Side-chain replacements in a minibinder against a Vibrio phosphoesterase domain protein

The target is the Swiss Army Knife 2H phosphoesterase domain-containing protein from the Vibrio harveyi group.

Target sequence: MQTELLKDKLGNEYLAVIVPECLIRETLNSFYAHVGESEFSQMTQRQQIRDRGHYHLTALISPEFHLLKEEQQSSLVNQAVDLQILGLGRVIKDEQRCYYAVASSAAIAHLRESLGLPVKDLHITLGFTQYDIHGVDKGITTLIKGVSNA

Starting binder sequence: SERLFKKEDILRILRKGLAGIEDKEWIQEVIDRAKEVIKEMAEENPDLTEWSQAQVMEIFREVFTHIQ

Backbone model:
Amino acid sequence: MQTELLKDKLGNEYLAVIVPECLIRETLNSFYAHVGESEFSQMTQRQQIRDRGHYHLTALISPEFHLLKEEQQSSLVNQAVDLQILGLGRVIKDEQRCYYAVASSAAIAHLRESLGLPVKDLHITLGFTQYDIHGVDKGITTLIKGVSNA
Amino acid sequence: SERLFKKEDILRILRKGLAGIEDKEWIQEVIDRAKEVIKEMAEENPDLTEWSQAQVMEIFREVFTHIQ
């Protein structure tokens, strides 16, 4: 897997990794088991529509990426990345729920450290009730009990 | 070769880069926190009117500490 540029719905670029479904299959199965067929189908459909049929992990959000010089931006694309999937995570805010695979990556941690950025909770969004939830922890502390791979 | 950023550049980067997010209240909270962090830095160093890339990354760290 390698870093690449993705665009949000307004065309703003950010640095991400497209994640093959086979890497997160076990976590998708856990999600299905946790919420049942009806909610799984609806929530994953919303995620797939938002993400245009892909699963992805964000390495740099758009403000972080756009802060960089063009030479830095170019040097960060097509960088090899390894991912470790830790399990199924969940966050609830107000009446919204968001489910994701919690991940780690030494390559992304090193990349962020080299830019002076803070450690980021790495995750792969799998589904949500209406829209994604931002501004909350999505790391190991949010793993659903009994779904950790460690 | 180091680029410098004015307060308005920092806020514009945040507003533009986050504009696609559905939670508009959260976007406003991010902008308000960024204004507060910048104000605090300027109070600690009154001569600081432009920020380096590294300093803006520190502003982002303070703004995004509890979010991803």

All structures and effects described here come from comparing computed predictions, and none has been measured.

In the presence of p.Ile21Pro, p.Gln53Glu and p.Arg61Gln, predicted binding appears greatly diminished relative to the starting binder, which remains the reference. There, Ile21 rests on target His134 and Arg61 on target Pro118, while Gln53 lies against target Leu67 and Leu68 and hydrogen-bonds to target Gln72. The mutant cannot be placed reliably on the target. A charge beside the leucines may be costly, but the three replacements cannot be judged separately.

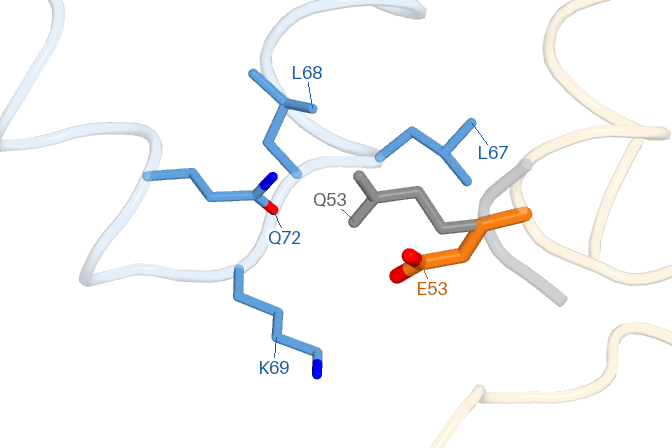
Close-up of p.Gln53Glu with target Leu67, Leu68, Lys69 and Gln72, showing the old side chain in gray, the new in orange and the target in blue. The close-ups each come from a single predicted structure, whose polar contacts are dashed; the discussion ignores those that don't recur across predictions.

The p.Trp26Ser and p.Met57His variant shows much poorer predicted binding and is set aside. In the reference, Trp26 covers target His134 and Gly135, and Met57 meets target Leu67, Leu68 and Leu117. Again no dependable complex emerges. Serine gives up a broad ring and histidine brings polar atoms to a leucine patch, so either could be responsible.

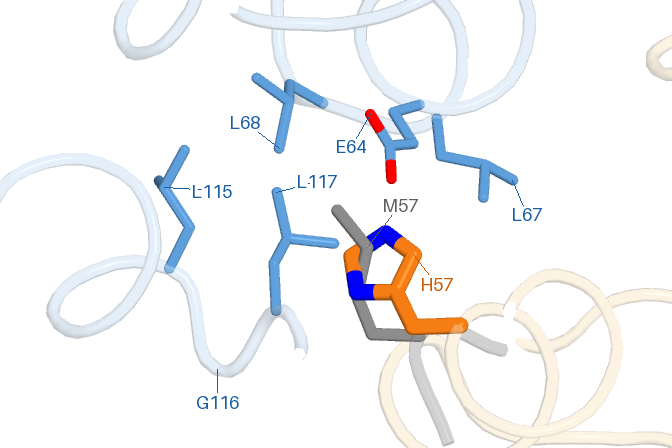
p.Met57His with target Leu67, Leu68 and Leu117.

The way I see it, p.Ile13Phe with p.Phe60Leu is a large predicted loss for binding. Binder position 13, in the first helix, extends its reach from target Pro63 to His66 and Leu67 as well. Position 60, in the third helix, lets go of target Pro63 and Leu67 and keeps only Glu64. The new contacts apparently do not compensate, and the reference stands.

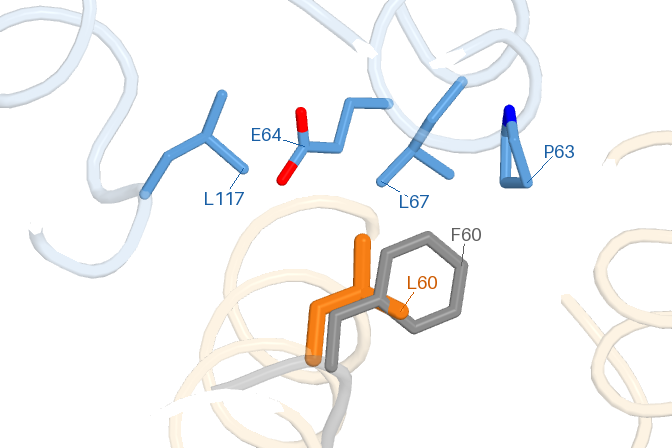
p.Phe60Leu with target Pro63, Glu64, Leu67 and Leu117.

If p.Trp26Tyr and p.Arg61Lys are introduced, the predicted verdict for binding is improvement, and this mutant becomes the reference. Tyr26, in the binder's second helix, still covers target His134 and Gly135, and Lys61 still rests on target Pro118. Both replacements preserve the chemistry, an aromatic face in one case and a long, positively charged chain in the other. The unchanged contacts do not explain the gain.

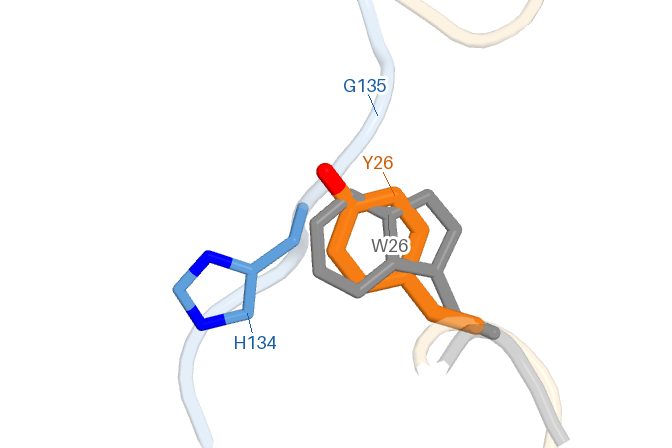
p.Trp26Tyr with target His134 and Gly135.

In the presence of p.Ile67Gln and p.Gln68Asn, predicted binding appears essentially unaffected, so the reference is retained. At the binder's C-terminus, position 67 loses a faint contact with target Gly135 and Val136, and position 68 leaves those residues to graze Asp137. Binder His66 meanwhile settles against target Gly135. This end seems able to rearrange at little cost.

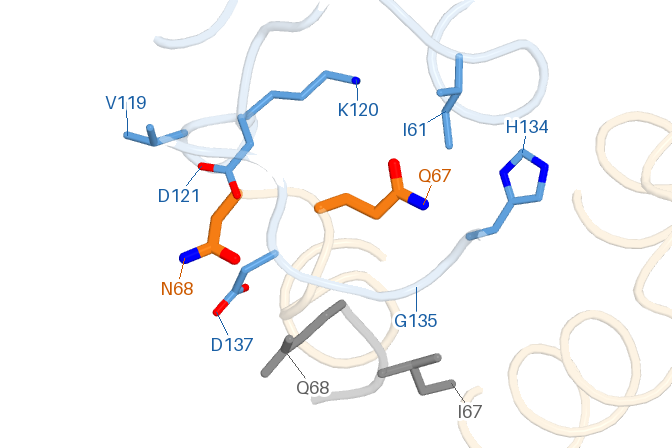
p.Gln68Asn and p.Ile67Gln near target His134, Gly135 and Asp137, with the old binder superimposed on the new pose.

The p.Glu2Arg and p.Tyr26Val variant shows far poorer predicted binding and is dropped. Binder position 2 only brushes target Lys69, before and after. Val26 merely grazes target Lys93, His134 and Gly135, whereas tyrosine lies firmly on the latter two. A short, branched side chain probably cannot stand in for the ring, although the charge reversal near a lysine may contribute.

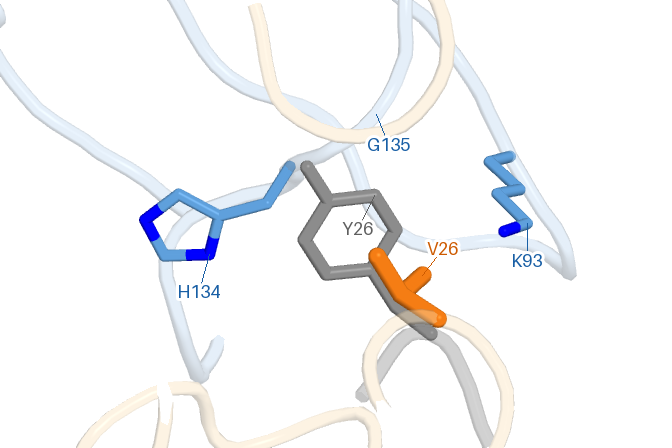
p.Tyr26Val with target Lys93, His134 and Gly135.

As I read it, p.Glu2Lys with p.Phe60Leu is a predicted loss for binding, and neither is kept. Binder position 2 gives up its weak contact with target Lys69. Leu60 holds target Glu64 and Leu67 but misses Pro63. Both Leu60 mutants lose that proline and fare worse, which suggests that the reach of the phenyl ring matters, though neither tests it alone.

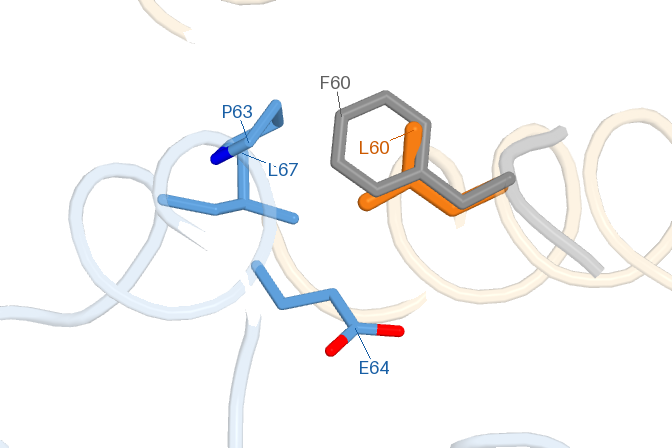
p.Phe60Leu with target Pro63, Glu64 and Leu67.

If p.Ala19Lys and p.Ile21Trp are introduced, the expected verdict for binding is impairment, leaving the reference in place. Binder Lys19 lies against target Leu10, which alanine scarcely reaches. Trp21, in the following loop, keeps target His134 and adds Ile61. The contacts do not account for this loss, a reminder that touching more of the target need not mean fitting it better.

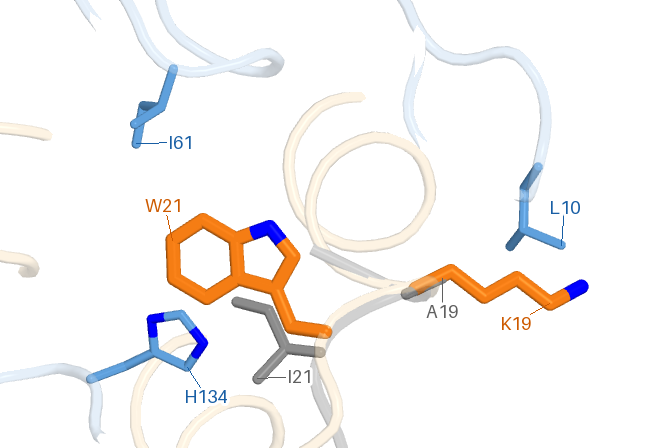
p.Ile21Trp and p.Ala19Lys with target Leu10, Ile61 and His134.

In the presence of p.Lys16Phe and p.Glu22Lys, predicted binding appears diminished, and the pair is discarded. Binder position 16 keeps its backbone hydrogen bond to target Asn12 but no longer nestles against it. In the reference, Glu22 forms a salt bridge with target Lys9 and leans on Tyr131. Lys22 loses both and puts a positive charge near Lys9. Trading attraction for repulsion is the likeliest cause.

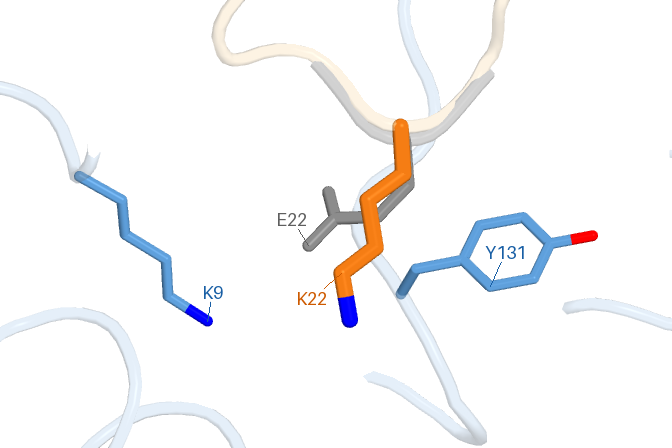
p.Glu22Lys with target Lys9 and Tyr131.

The p.His66Phe, p.Ile67Gln and p.Gln68Asn variant shows roughly unchanged predicted binding and is not adopted. Binder Phe66 rests on target Gly135 and Val136, where histidine has no lasting contact. Gln67 only skims target Gly135, and Asn68 leaves Gly135 and Val136 for a light touch on Asp137. The ring may simply take over the surface that Gln68 vacates.

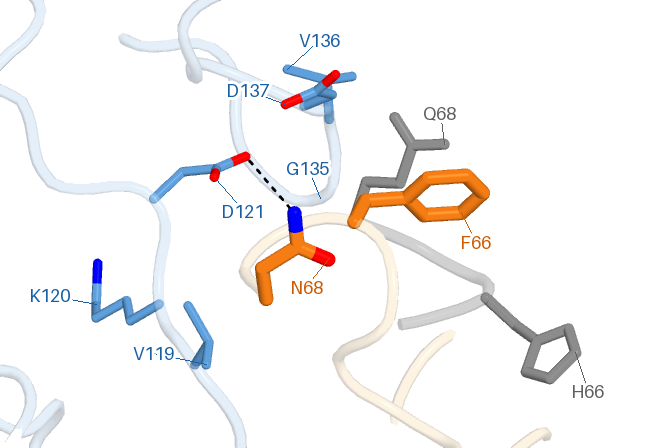
p.Gln68Asn and p.His66Phe near target Gly135, Val136 and Asp137, with the old binder superimposed on the new pose.

To my eye, the combination of p.Ile21Glu, p.Glu22Arg and p.Asp23Glu is a predicted loss for binding, so the reference holds. Binder position 21 leaves target His134 to lie against Asp8 and hydrogen-bond to Tyr14. Arg22 meets and hydrogen-bonds to target His134, abandoning Lys9 and Tyr131. Glu23 grazes target Tyr131 and lacks the salt bridge that Asp23 makes with target Lys93. The new hydrogen bonds apparently do not repay the lost charge pairing.

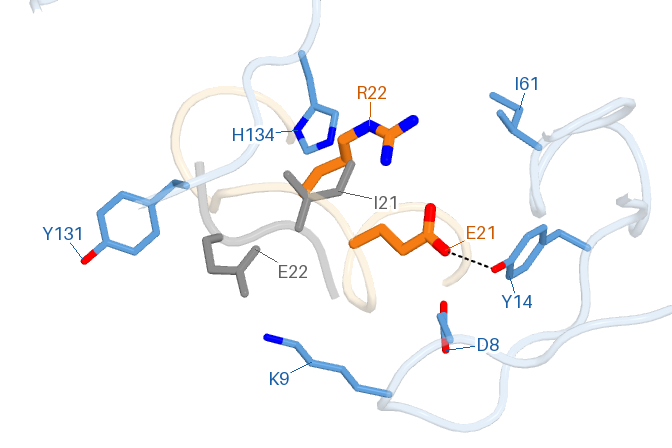
p.Ile21Glu and p.Glu22Arg with target Asp8, Lys9, Tyr14, Tyr131 and His134.

If p.Ile13Leu, p.Val63Ile and p.Gln68Asn are introduced, the predicted verdict is no appreciable change in binding, and the reference stays. Binder Leu13 adds target His66 and Leu67 to Pro63, as phenylalanine does at this position, again without a net benefit. Binder position 63 has no stable contact in either form, and Asn68 loosens the hold on target Gly135 and Val136. These conservative replacements seem to be tolerated.

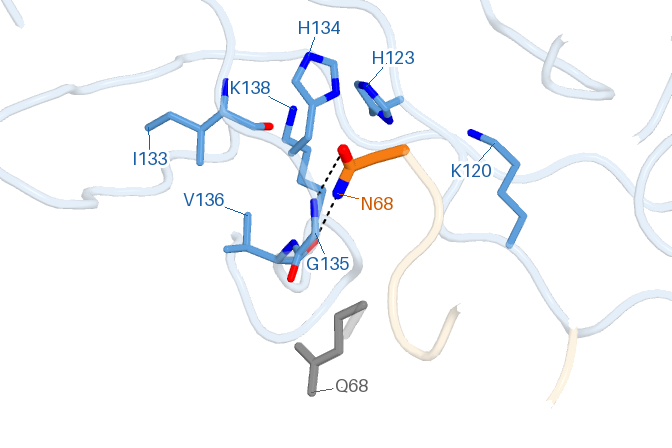
p.Gln68Asn near target His134, Gly135 and Val136, with the old binder superimposed on the new pose.

In the presence of p.Phe5Gln and p.Leu18Phe, predicted binding appears sharply diminished, and both are left behind. Binder position 5 still meets target Leu67, and position 18 still meets target Pro63, so the contacts alone give no explanation. Glutamine may be too polar a cover for the leucine, or phenylalanine may crowd the binder's first helix against the proline.

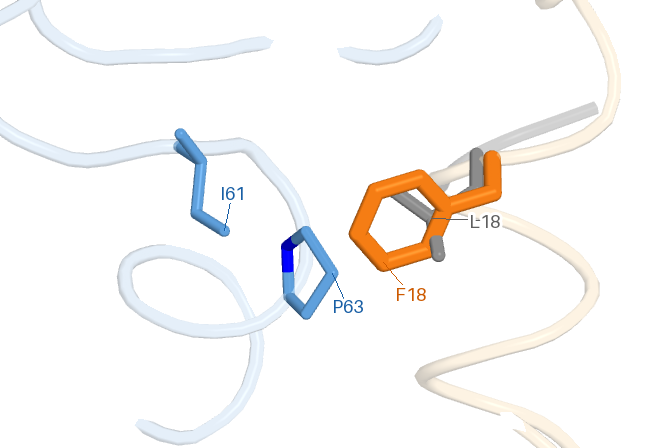
p.Leu18Phe with target Ile61 and Pro63.

The p.Gly20Ala, p.Thr65Ala and p.Gln68Asn variant shows about the same predicted binding and is not carried forward. In the binder's loop, Ala20 fits against target Asp8, Lys9 and Leu10, whereas glycine only brushes the last two. Ala65 loses a marginal contact with target Pro118. Asn68 keeps target Val136, releases Gly135 and hydrogen-bonds to Asp137. These changes may be individually small, or they may cancel.

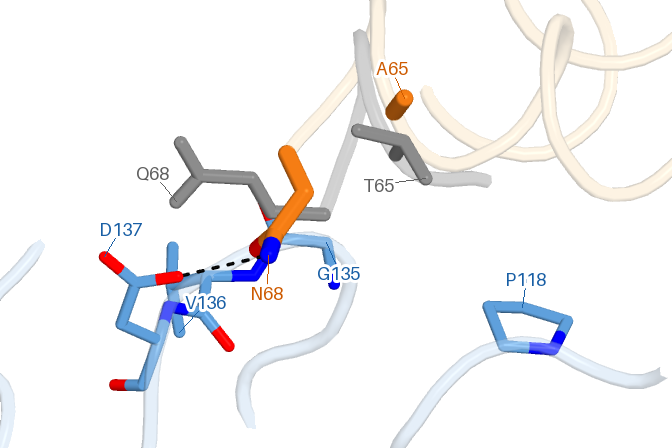
p.Gln68Asn and p.Thr65Ala with target Pro118, Gly135, Val136 and Asp137.

The way I see it, the set of p.Phe5Lys, p.Tyr26Asn and p.Ile67Val is a severe predicted loss for binding, and it is rejected. No trustworthy pose is found. The binder loses one ring from target Leu67 and another from His134 and Gly135. Since binder position 67 touches the target only lightly and accepts glutamine, the missing rings are the stronger suspects.

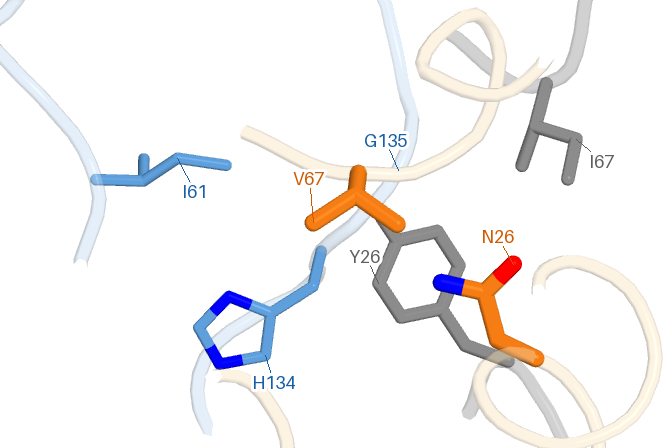
p.Tyr26Asn and p.Ile67Val with target Ile61, His134 and Gly135.

If p.Gln53Tyr, p.Phe60His and p.Gln68Met are introduced, the expected verdict for binding is major impairment, and the reference is unchanged. This mutant's placement is also uncertain. Tyrosine may be too bulky where binder Gln53 meets the target leucines and Gln72, and histidine may be too polar where Phe60 spans target Pro63, Glu64 and Leu67. Binder position 68, which rests on target Gly135 and Val136, has been more forgiving.

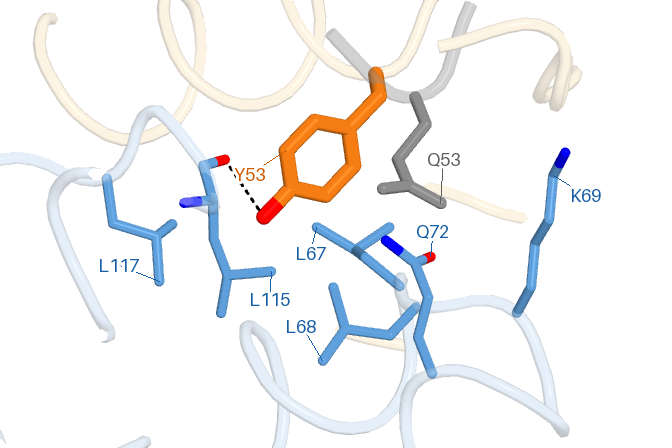
p.Gln53Tyr with target Leu67, Leu68, Lys69 and Gln72.

In the presence of p.Ser1Gln, p.Ile67His and p.Gln68Gly, predicted binding appears largely unaffected, and the reference is kept. Binder position 1 loses a backbone hydrogen bond with target Lys69 and now just skims it. His67 shifts from the edge of target Gly135 and Val136 onto Asp137, while Gly68 makes no lasting contact. Neither tip of the binder seems essential.

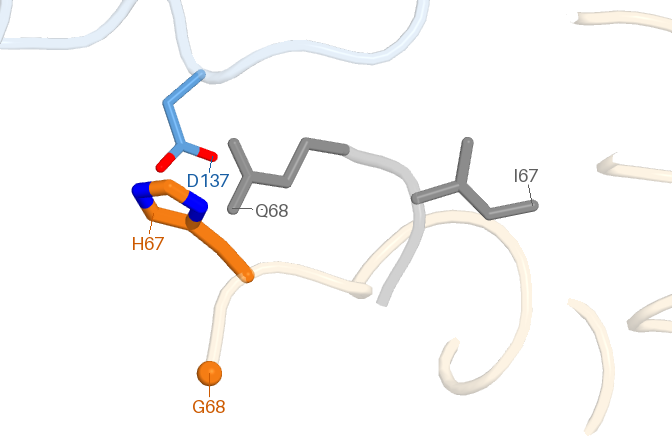
p.Gln68Gly and p.Ile67His near target Asp137, with the old binder superimposed on the new pose.

The p.Ile27Val and p.Ile67Gln variant shows practically unchanged predicted binding and is passed over. Binder position 27 stays out of regular contact with the target. Gln67 now lies against target Gly135 and hydrogen-bonds to its backbone, where isoleucine has only a glancing contact. An exposed hydrogen bond often gains little because it replaces one made with water, and that may apply here.

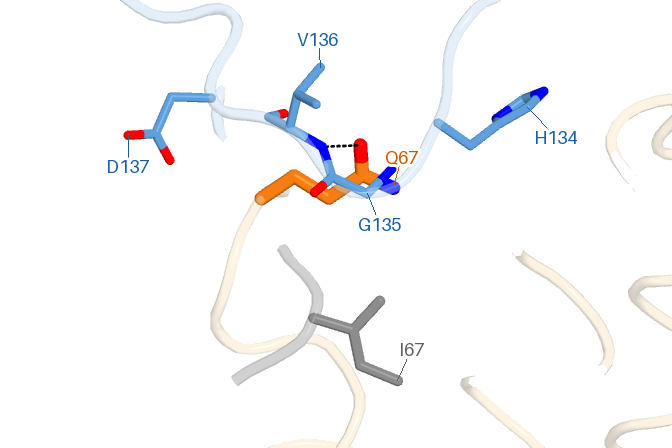
p.Ile67Gln near target Gly135, Val136 and Asp137, with the old binder superimposed on the new pose.

As I read it, the combination of p.Lys16Thr, p.Gly20Ala and p.Met57Ile is a predicted gain for binding, and it becomes the reference. Binder Thr16 keeps only the backbone hydrogen bond to target Asn12. Ala20 again fits against target Asp8, Lys9 and Leu10. Ile57 holds target Leu67 and Leu117 while releasing Leu68, and may suit this nonpolar patch by being less flexible than methionine. No single replacement can take the credit, especially since Ala20 makes the same contacts in an earlier mutant that brings no gain.

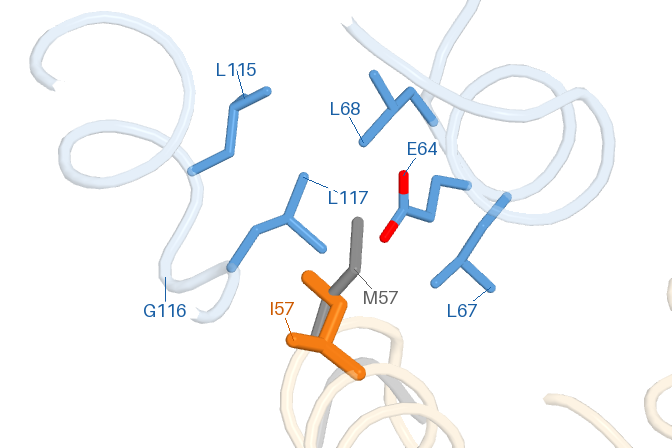
p.Met57Ile with target Leu67, Leu68 and Leu117.

This last mutant is the best design overall, with a confidently modelled interface and better predicted binding than the starting binder. It carries p.Lys16Thr, p.Gly20Ala, p.Trp26Tyr, p.Met57Ile and p.Arg61Lys.

Final binder sequence: SERLFKKEDILRILRTGLAAIEDKEYIQEVIDRAKEVIKEMAEENPDLTEWSQAQVIEIFKEVFTHIQ

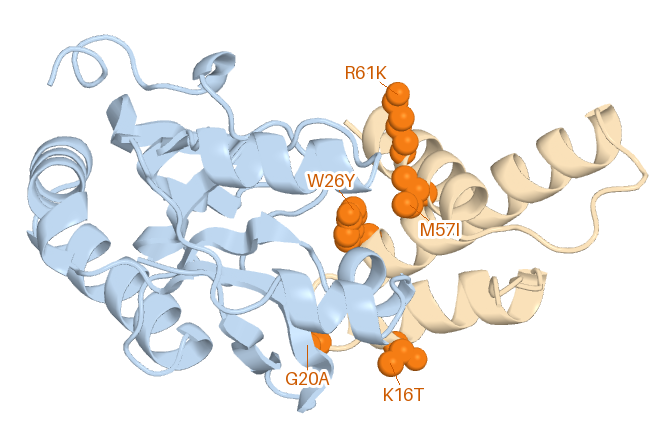
The final complex, with the target in pale blue, the binder in pale orange and the side chains that differ from the start as orange spheres.

The predictions favor a binder that covers target Pro63, Leu67 and Leu117 with nonpolar side chains. Binder Phe60 spans Pro63 and Leu67, supported by Ile13, Leu14 and Leu18 on the proline and by Phe5, Val56 and Ile57 on the leucine, with Ile57 also reaching Leu117. Around this patch, the favored design has Gln53 hydrogen-bonded to target Gln72, Lys61 on target Pro118 and Phe64 on target Ile61.

At target His134 and Gly135, the predictions favor an aromatic ring at binder position 26, with isoleucine at 21. Near target Lys9 they favor an acidic residue at binder position 22, and alanine fits at 20. The hydrogen bond to target Asn12 comes from the backbone of binder position 16 and survives each side chain tried there.

Because every mutant combines replacements, the warnings are inferences. The predictions disfavor small residues at binder position 26, polar ones at 5 and 57, leucine or histidine at 60, and a positive charge at 22. Extra bulk at 18, 21 or 53 also accompanies losses, while remodelling positions 66 to 68 offers little predicted return.